Designing a nanobody against a DUF1428 protein

A tyrosine sits on a helix with a glutamate next door, offering a binder an aromatic ring and a negative charge side by side. They belong to our target, a DUF1428 domain-containing protein from an Anaerolineales bacterium. Every structure and outcome here is a computer prediction, and none has been tested in the lab.

The target sequence: MFISIYIYRVPRENVDVFLRVQRDAAEIYRCWGAIDDVTFAPVSLEAKYGCAGFTGAFDIRDGEEVFIGVSSFHDRAHHDTVMAQVDRDERISELYEEVASLLDIGRVVRGEFERVERPGN

The starting nanobody: QVQLQESGGGLVQAGGSLRLSCAASGTISIIFRAGWYRQAPGKERELVAGITIFGGTKYADSVKGRFTISRDNAKNTVYLQMNSLKPEDTAVYYCAVRGTDRTRPYDLYIYWGQGTQVTVSS

Here is the predicted structure of the unmutated complex.
């Protein structure tokens, strides 16, 4: 399992358009072969269990909502194959530029992760 | 203020090569797409090559296989490698960048360079 994660801080007035853009992008990701592409709404962002919360770790301005986008793939090779096509799809480029008009892209945090396997001795 | 500095144009014989550079500076923040356009005398300006923030490229049919666009994000610079040049490639070449200005992060604008002359002699 390989995932890409994006953490968005979205002005509340732009959430409906942002979620439509995410749905359109998700369909294109799946068409190119991603296992899935899913956007998650916030449920609890506060500090809990002795852990910091998103509200303490990120600068979340008044009137912003946090969303997480997750794309999933079988492994790194599958991710690289699918993303070579997604990255060349003009529709994806246009959707990303639309996101840039809805929020500050410079405040989006992203990363790519592989499922941790049990280490061999 | 966003500034585009173009370089690498000039005179070259047919079959030769040139590398154009376009360095973006000033208040430019994020470049979502960049490209090279060209305009020959009496003709309309045409897209030669484009590259997106994702690395996706596109080329005019007349330059496919001969020209390569690339970008260096660390230098905010876009390159056009032009190989196997022909007299019909003679034109003023313009760098164009669509991106955000740090002073207006929600607005995407297109910025244009002043152009650089490429002349290919037979």
């Amino acid at each position: 399992m390989f995932i890409s994660i994006y953490i968005y801080r979205v002005p509340r007035e732009n959430v409906d358009v942002f979620l439509r853009v995410q749905r359109d992008a998700a369909e294109i990701y799946r068409c190119w072969g991603a296992i899935d592409d899913v956007t998650f709404a916030p449920v609890s962002l506060e500090a809990k269990y002795g852990c910091a919360g998103f509200t303490g770790a990120f600068d979340i301005r008044d009137g912003e909502e946090v969303f997480i986008g997750v794309s999933s793939f079988h492994d790194r090779a599958h991710h690289d194959t699918v993303m070579a096509q997604v990255d060349r799809d003009e529709r994806i480029s246009e959707l990303y530029e639309e996101v840039a008009s809805l929020l500050d892209i410079g405040r989006v945090v992203r990363g790519e992760f592989e499922r941790v396997e049990r280490p061999g001795n | 203020q966003v500034q585009l500095q173009e370089s690498g144009g000039g005179l070259v014989q047919a079959g030769g090569s040139l590398r154009l550079s376009c360095a973006a500076s000033g208040t430019i923040s994020i470049i979502f797409r960049a490209g090279w356009y060209r305009q020959a005398p009496g003709k309309e300006r045409e897209l030669v090559a484009g590259i997106t923030i994702f690395g996706g490229t596109k080329y005019a049919d007349s330059v496919k296989g001969r020209f390569t666009i690339s970008r260096d994000n660390a230098k905010n610079t876009v390159y056009l490698q032009m190989n196997s040049l022909k007299p019909e490639d003679t034109a003023v070449y313009y760098c164009a960048v669509r991106g955000t200005d740090r002073t207006r992060p929600y607005d995407l604008y297109i910025y244009w360079g002043q152009g650089t002359q490429v002349t290919v002699s037979s």

Residues are numbered sequentially along each chain, not by an antibody scheme. The pair above is the target's Tyr96 and Glu97, and the site extends along the helical surface from Asp87 to Ser101, then into a loop at Leu103 to Gly106. The nanobody reaches it with its three binding loops, CDR1, CDR2 and CDR3. Each design makes swaps in the nanobody and is compared with the parent, the best design up to that point.

Design 1. Arginine 33 in CDR1 goes to alanine, and arginine 98 in CDR3 to tryptophan. Both form salt bridges with the target's Glu97, and Arg33 also pairs with Glu90. Predicted affinity drops sharply, and the parent stays. The variant has no reliable docked position. Losing both positive charges against this acidic patch is the likely cause, though the two swaps cannot be judged separately.

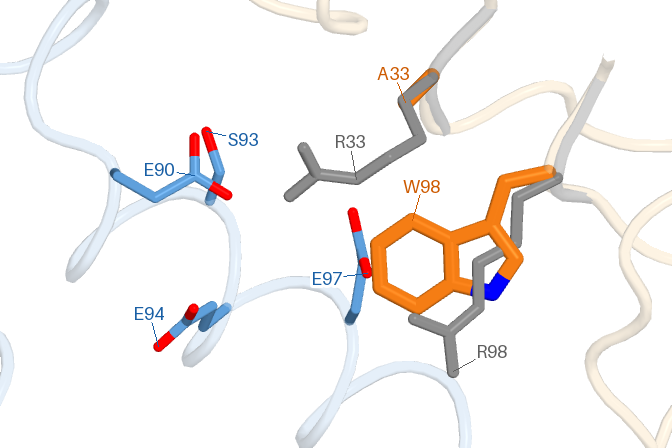
Arginine 33 to alanine and arginine 98 to tryptophan, laid onto the parent's pose near target Glu90 and Glu97, with old side chains gray, new ones orange and target residues blue. Throughout, dashed lines are the polar contacts of just the one model drawn; only those that persist from model to model count as bonds in the text.

Design 2. Phenylalanine 32 in CDR1 becomes tyrosine. The original ring rests against the target's Tyr96, Glu97, Ala100 and Ile105. The modeled complex suggests much looser binding, so Phe32 remains. The new placement is too uncertain to read contacts from. Tyrosine adds only a hydroxyl, but this largely greasy niche may offer it neither room nor a hydrogen bond partner.

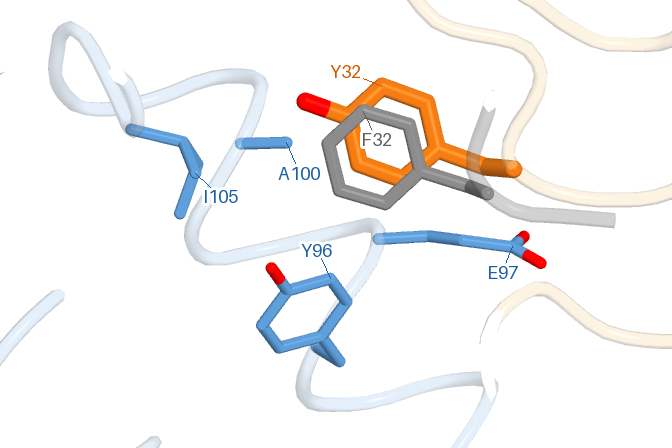
Phenylalanine 32 to tyrosine, with target Tyr96, Glu97, Ala100 and Ile105.

Design 3. Isoleucine 53 in CDR2, which leans on the target's Tyr96, is swapped to phenylalanine. Predicted recognition is far poorer than the parent's, and the swap is dropped. No convincing complex emerges. Two aromatic rings can stack well, but this spot may suit a compact, branched side chain better.

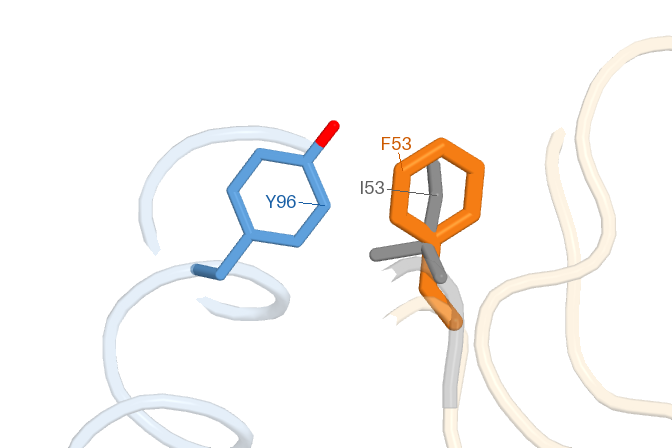
Isoleucine 53 to phenylalanine, beside target Tyr96.

Design 4. Arginine 33, the CDR1 partner of the target's Glu90 and Glu97, changes to leucine. Predicted affinity falls a long way, so the arginine stays. The variant cannot be docked with confidence, even with the nanobody's Arg98 intact. Leucine cannot form salt bridges, which suggests that these glutamates need a positive partner at position 33.

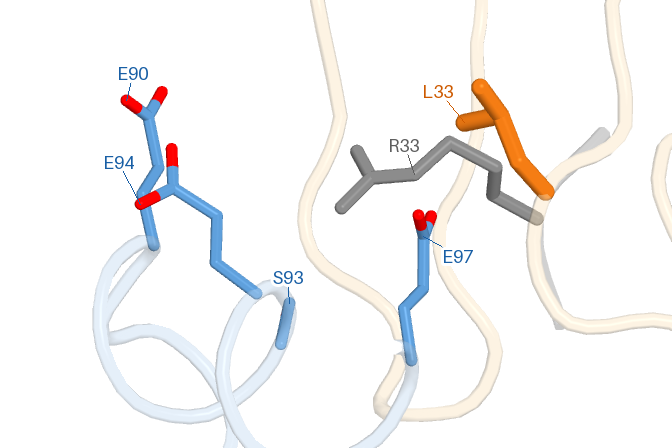
Arginine 33 to leucine, with target Glu90, Ser93, Glu94 and Glu97.

Design 5. Isoleucine 30 in CDR1 goes to arginine, and arginine 98 in CDR3 to glutamine. The first touches the target's Ile105, and the second pairs with Glu97. Modeled binding loosens greatly, and neither swap is kept. The pose is unreliable. One swap puts a charge at a hydrophobic contact and the other removes a salt bridge, so either or both could be responsible.

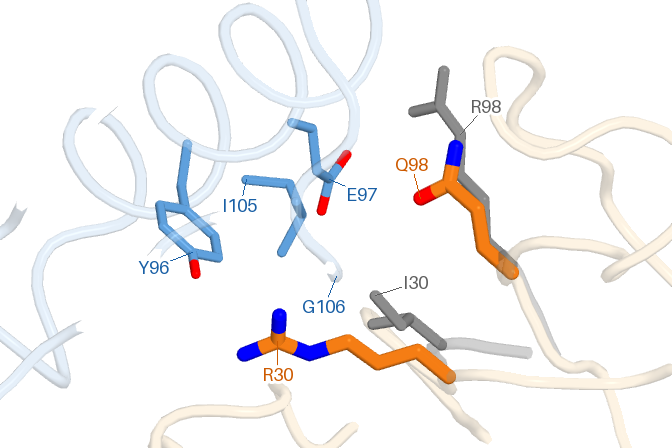
Isoleucine 30 to arginine and arginine 98 to glutamine, laid onto the parent's pose near target Tyr96, Glu97, Ile105 and Gly106.

Design 6. Isoleucine 53, against the target's Tyr96 in the parent, becomes methionine. Recognition is predicted to be much poorer, and Ile53 stays. The nanobody finds no dependable placement. Methionine, like phenylalanine, is hydrophobic but longer and lacks isoleucine's branch near the backbone, so shape probably matters here as well as greasiness.

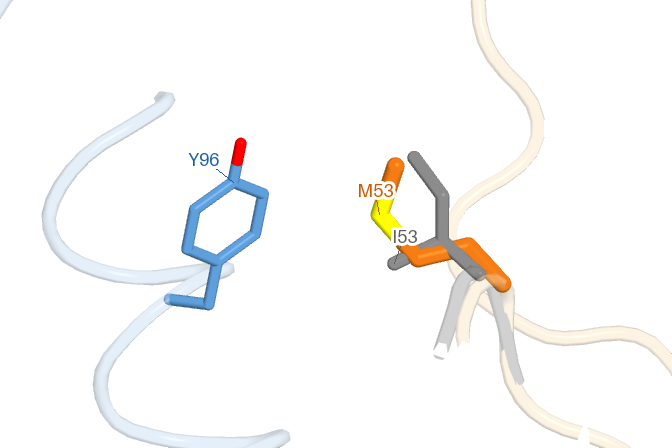
Isoleucine 53 to methionine, beside target Tyr96.

Design 7. Tyrosine 106 in CDR3, lying against the target's Leu102 and Leu103, is swapped to phenylalanine. Predicted affinity goes up, and this becomes the parent. The new ring keeps Leu103 and trades Leu102 for Asp104, while the nanobody's Leu108 gains contact with the target's Ser101. Removing the hydroxyl may let CDR3 settle a little differently along the target's loop.

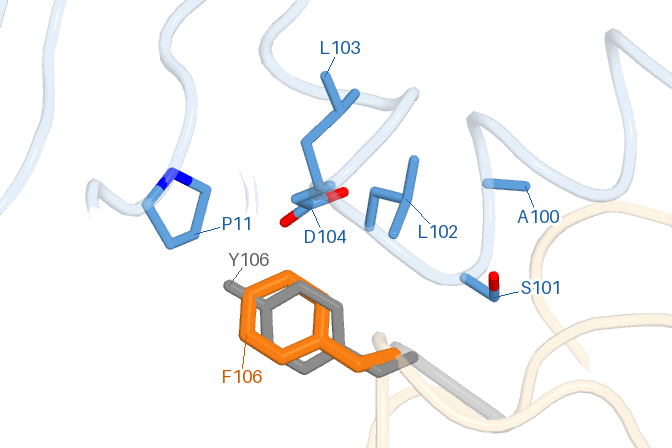
Tyrosine 106 to phenylalanine, with target Ser101, Leu102, Leu103 and Asp104.

Design 8. Threonine 52 in CDR2 changes to serine. The threonine only grazes the target's Glu90 and Ser93. The model suggests far looser binding, so the parent is retained. There is no trustworthy pose, and such faint contacts do not explain the loss. Perhaps threonine's methyl group helps hold CDR2 in shape.

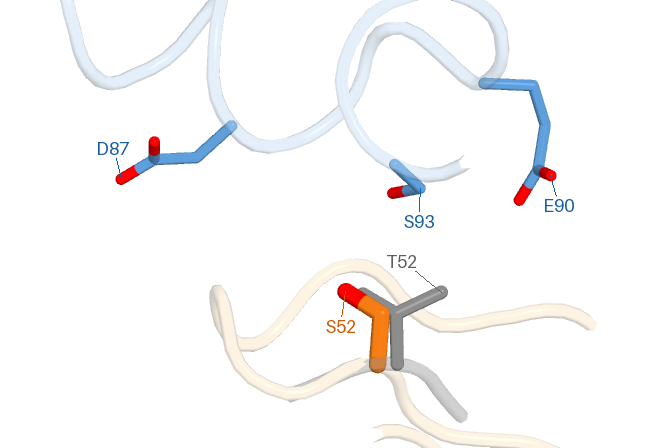
Threonine 52 to serine, near target Asp87, Glu90 and Ser93.

Design 9. Glycine 56 in CDR2 goes to alanine, and phenylalanine 106 in CDR3 to threonine. The glycine just brushes the target's Asp87, while the ring meets Leu103 and Asp104. Predicted recognition improves, and both swaps enter the new parent. Ala56 now touches the target's Arg88, Thr106 keeps Leu103, and the nanobody's Pro105 takes up contact with Asp104. The added methyl may fill a gap, or the smaller residue at 106 may let CDR3 sit closer, but neither swap can be credited alone.

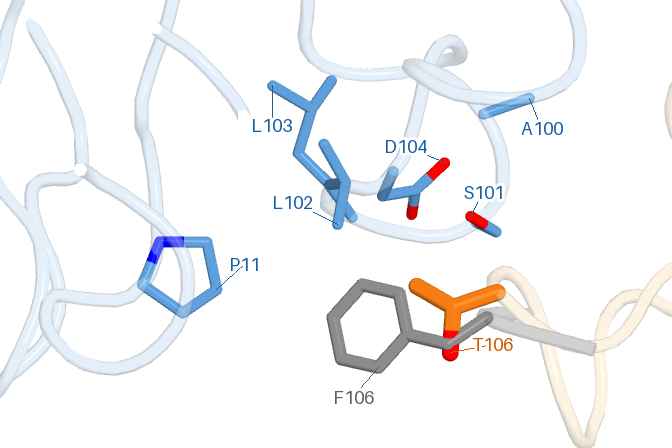
Phenylalanine 106 to threonine, with target Ser101, Leu102, Leu103 and Asp104.

Design 10. Phenylalanine 54 in CDR2 becomes tryptophan. Its ring nestles among the target's Asp87, Ile92, Ser93 and Tyr96. Predicted affinity goes down steeply, and Phe54 is kept. The variant's position on the target is uncertain. Tryptophan's double ring is plausibly too large for this space.

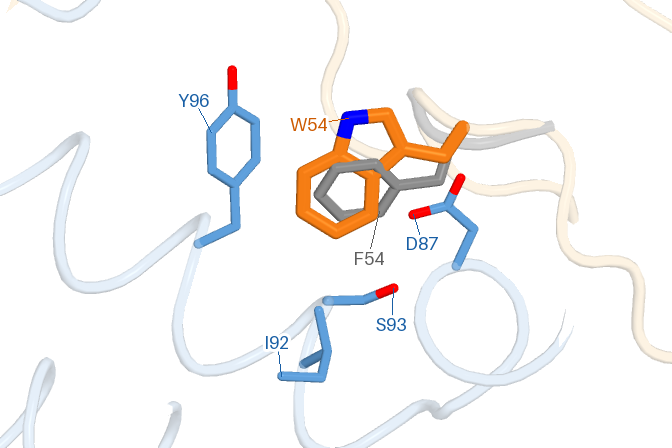
Phenylalanine 54 to tryptophan, among target Asp87, Ile92, Ser93 and Tyr96.

Design 11. The same phenylalanine 54, beside the target's Ile92 and Tyr96, is swapped to leucine. Modeled binding is much looser, leaving the parent in place. No credible complex forms in the model. Leucine is hydrophobic but smaller and not flat, so together with the tryptophan result this hints at a close fit to a single aromatic ring.

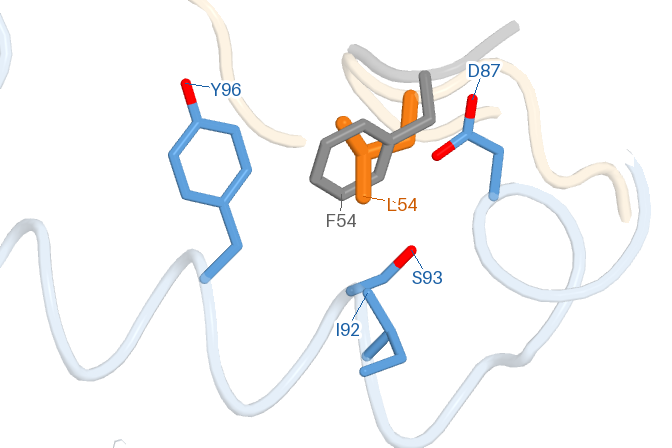
Phenylalanine 54 to leucine, among target Asp87, Ile92, Ser93 and Tyr96.

Design 12. Leucine 108 in CDR3, which covers the target's Glu97, Ala100 and Ser101, changes to valine. Predicted recognition is far poorer, and the leucine remains. The docking is too doubtful to show new contacts. Valine is a carbon shorter and may fail to reach the helix.

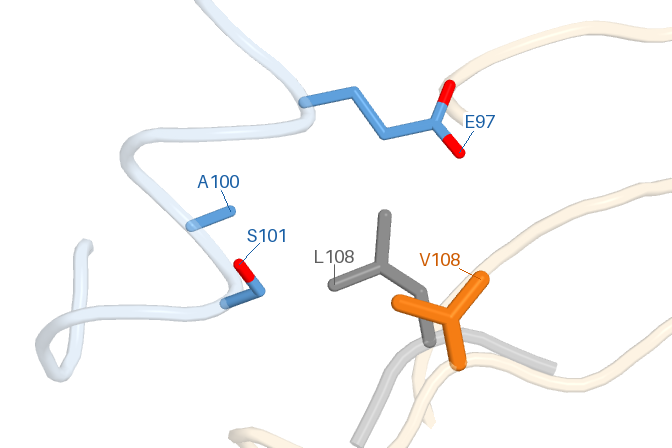
Leucine 108 to valine, with target Glu97, Ala100 and Ser101.

Design 13. Phenylalanine 54 goes to glutamate, at its CDR2 contact with the target's Asp87, Ile92, Ser93 and Tyr96. Predicted affinity plunges, and the swap is discarded. The model cannot settle on a pose. Beyond losing the ring, this swap probably sets a negative charge against hydrophobic surface and close to the like-charged Asp87.

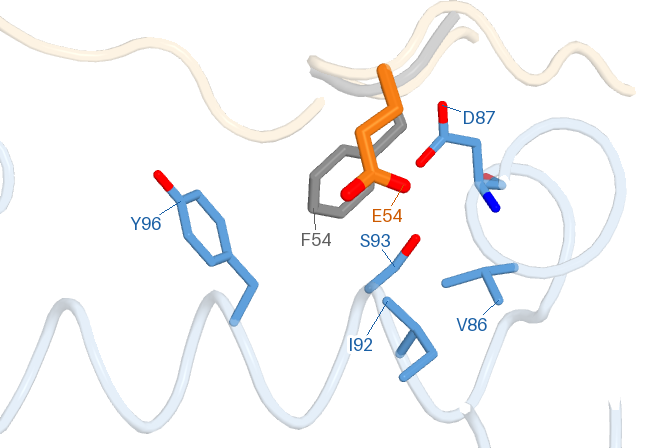
Phenylalanine 54 to glutamate, laid onto the parent's pose near target Asp87, Ile92, Ser93 and Tyr96.

Design 14. Aspartate 101 in the nanobody's CDR3 becomes threonine. The aspartate has no consistent contact with the target. The modeled complex suggests tighter binding, making this the parent. Threonine makes no lasting contact either, so the interface offers no direct explanation. Shedding a negative charge may ease the approach to an acidic site, or the loop's shape may benefit.

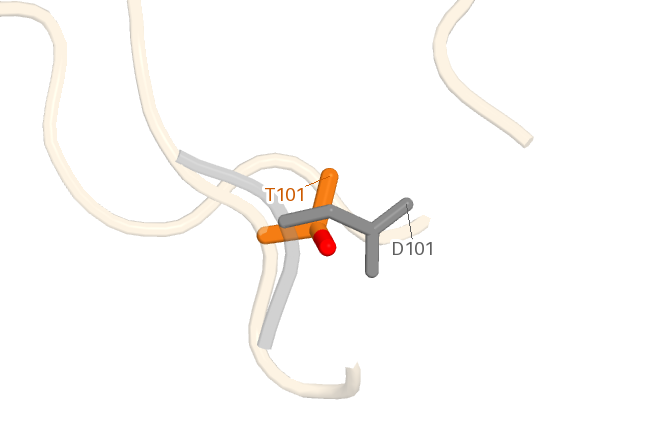
Aspartate 101 to threonine, with no target residue close enough to be drawn.

Design 15. Threonine 106 in CDR3, which in this parent touches the target's Ser101 and Leu103, is swapped to valine. Recognition is predicted to be much poorer, so Thr106 stays. The variant has no secure placement. Valine is similar in size but has a methyl in place of the hydroxyl. That hydroxyl may matter for a small side chain here, though phenylalanine did without one in an earlier parent.

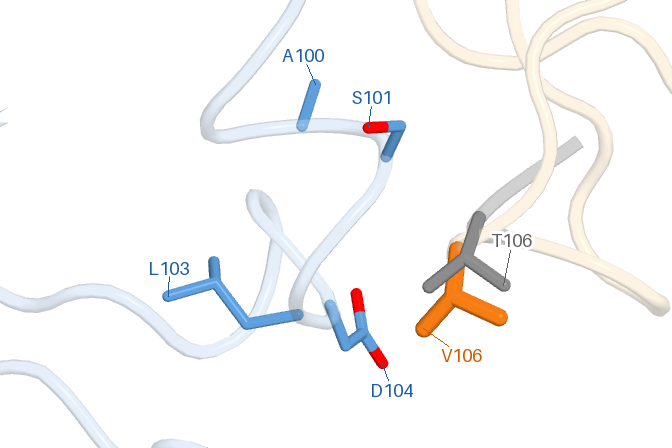
Threonine 106 to valine, with target Ala100, Ser101, Leu103 and Asp104.

The best overall is design 14, which has a confidently modeled interface and is predicted to bind far better than the start. It carries glycine 56 to alanine, aspartate 101 to threonine and tyrosine 106 to threonine.

Its sequence: QVQLQESGGGLVQAGGSLRLSCAASGTISIIFRAGWYRQAPGKERELVAGITIFGATKYADSVKGRFTISRDNAKNTVYLQMNSLKPEDTAVYYCAVRGTTRTRPTDLYIYWGQGTQVTVSS

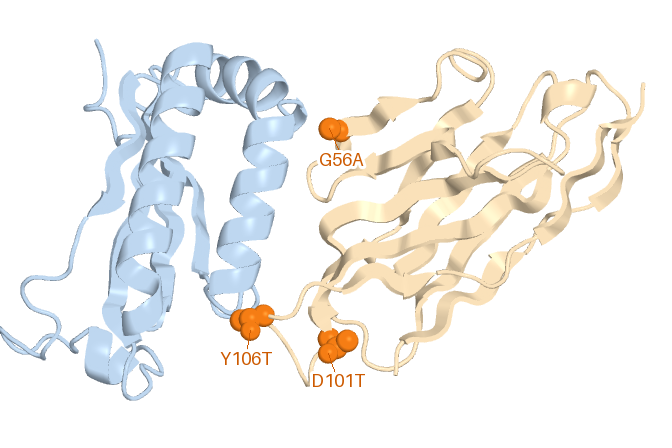
The final complex, with the target pale blue, the nanobody pale orange and side chains that differ from the start as orange spheres.

What does this target want? The predictions favor closely fitted hydrophobic side chains around its Tyr96: phenylalanines at nanobody positions 32 and 54, and isoleucine at 53. They also favor leucine at 108, over the target's Ala100 and Ser101, and arginine at 33, facing Glu90 and Glu97. The nanobody's Arg98 and Ile30 add a salt bridge and a hydrophobic contact, and look worth keeping, although neither was swapped alone.

The predicted gains lie at the margins, with alanine at nanobody position 56 together with threonine at 106, and threonine in place of aspartate at 101. The models argue against removing positive charge opposite the glutamates, or changing the size, shape or polarity of the central hydrophobic residues. Even mild-looking swaps, such as serine at 52 or valine at 106, are predicted to be costly.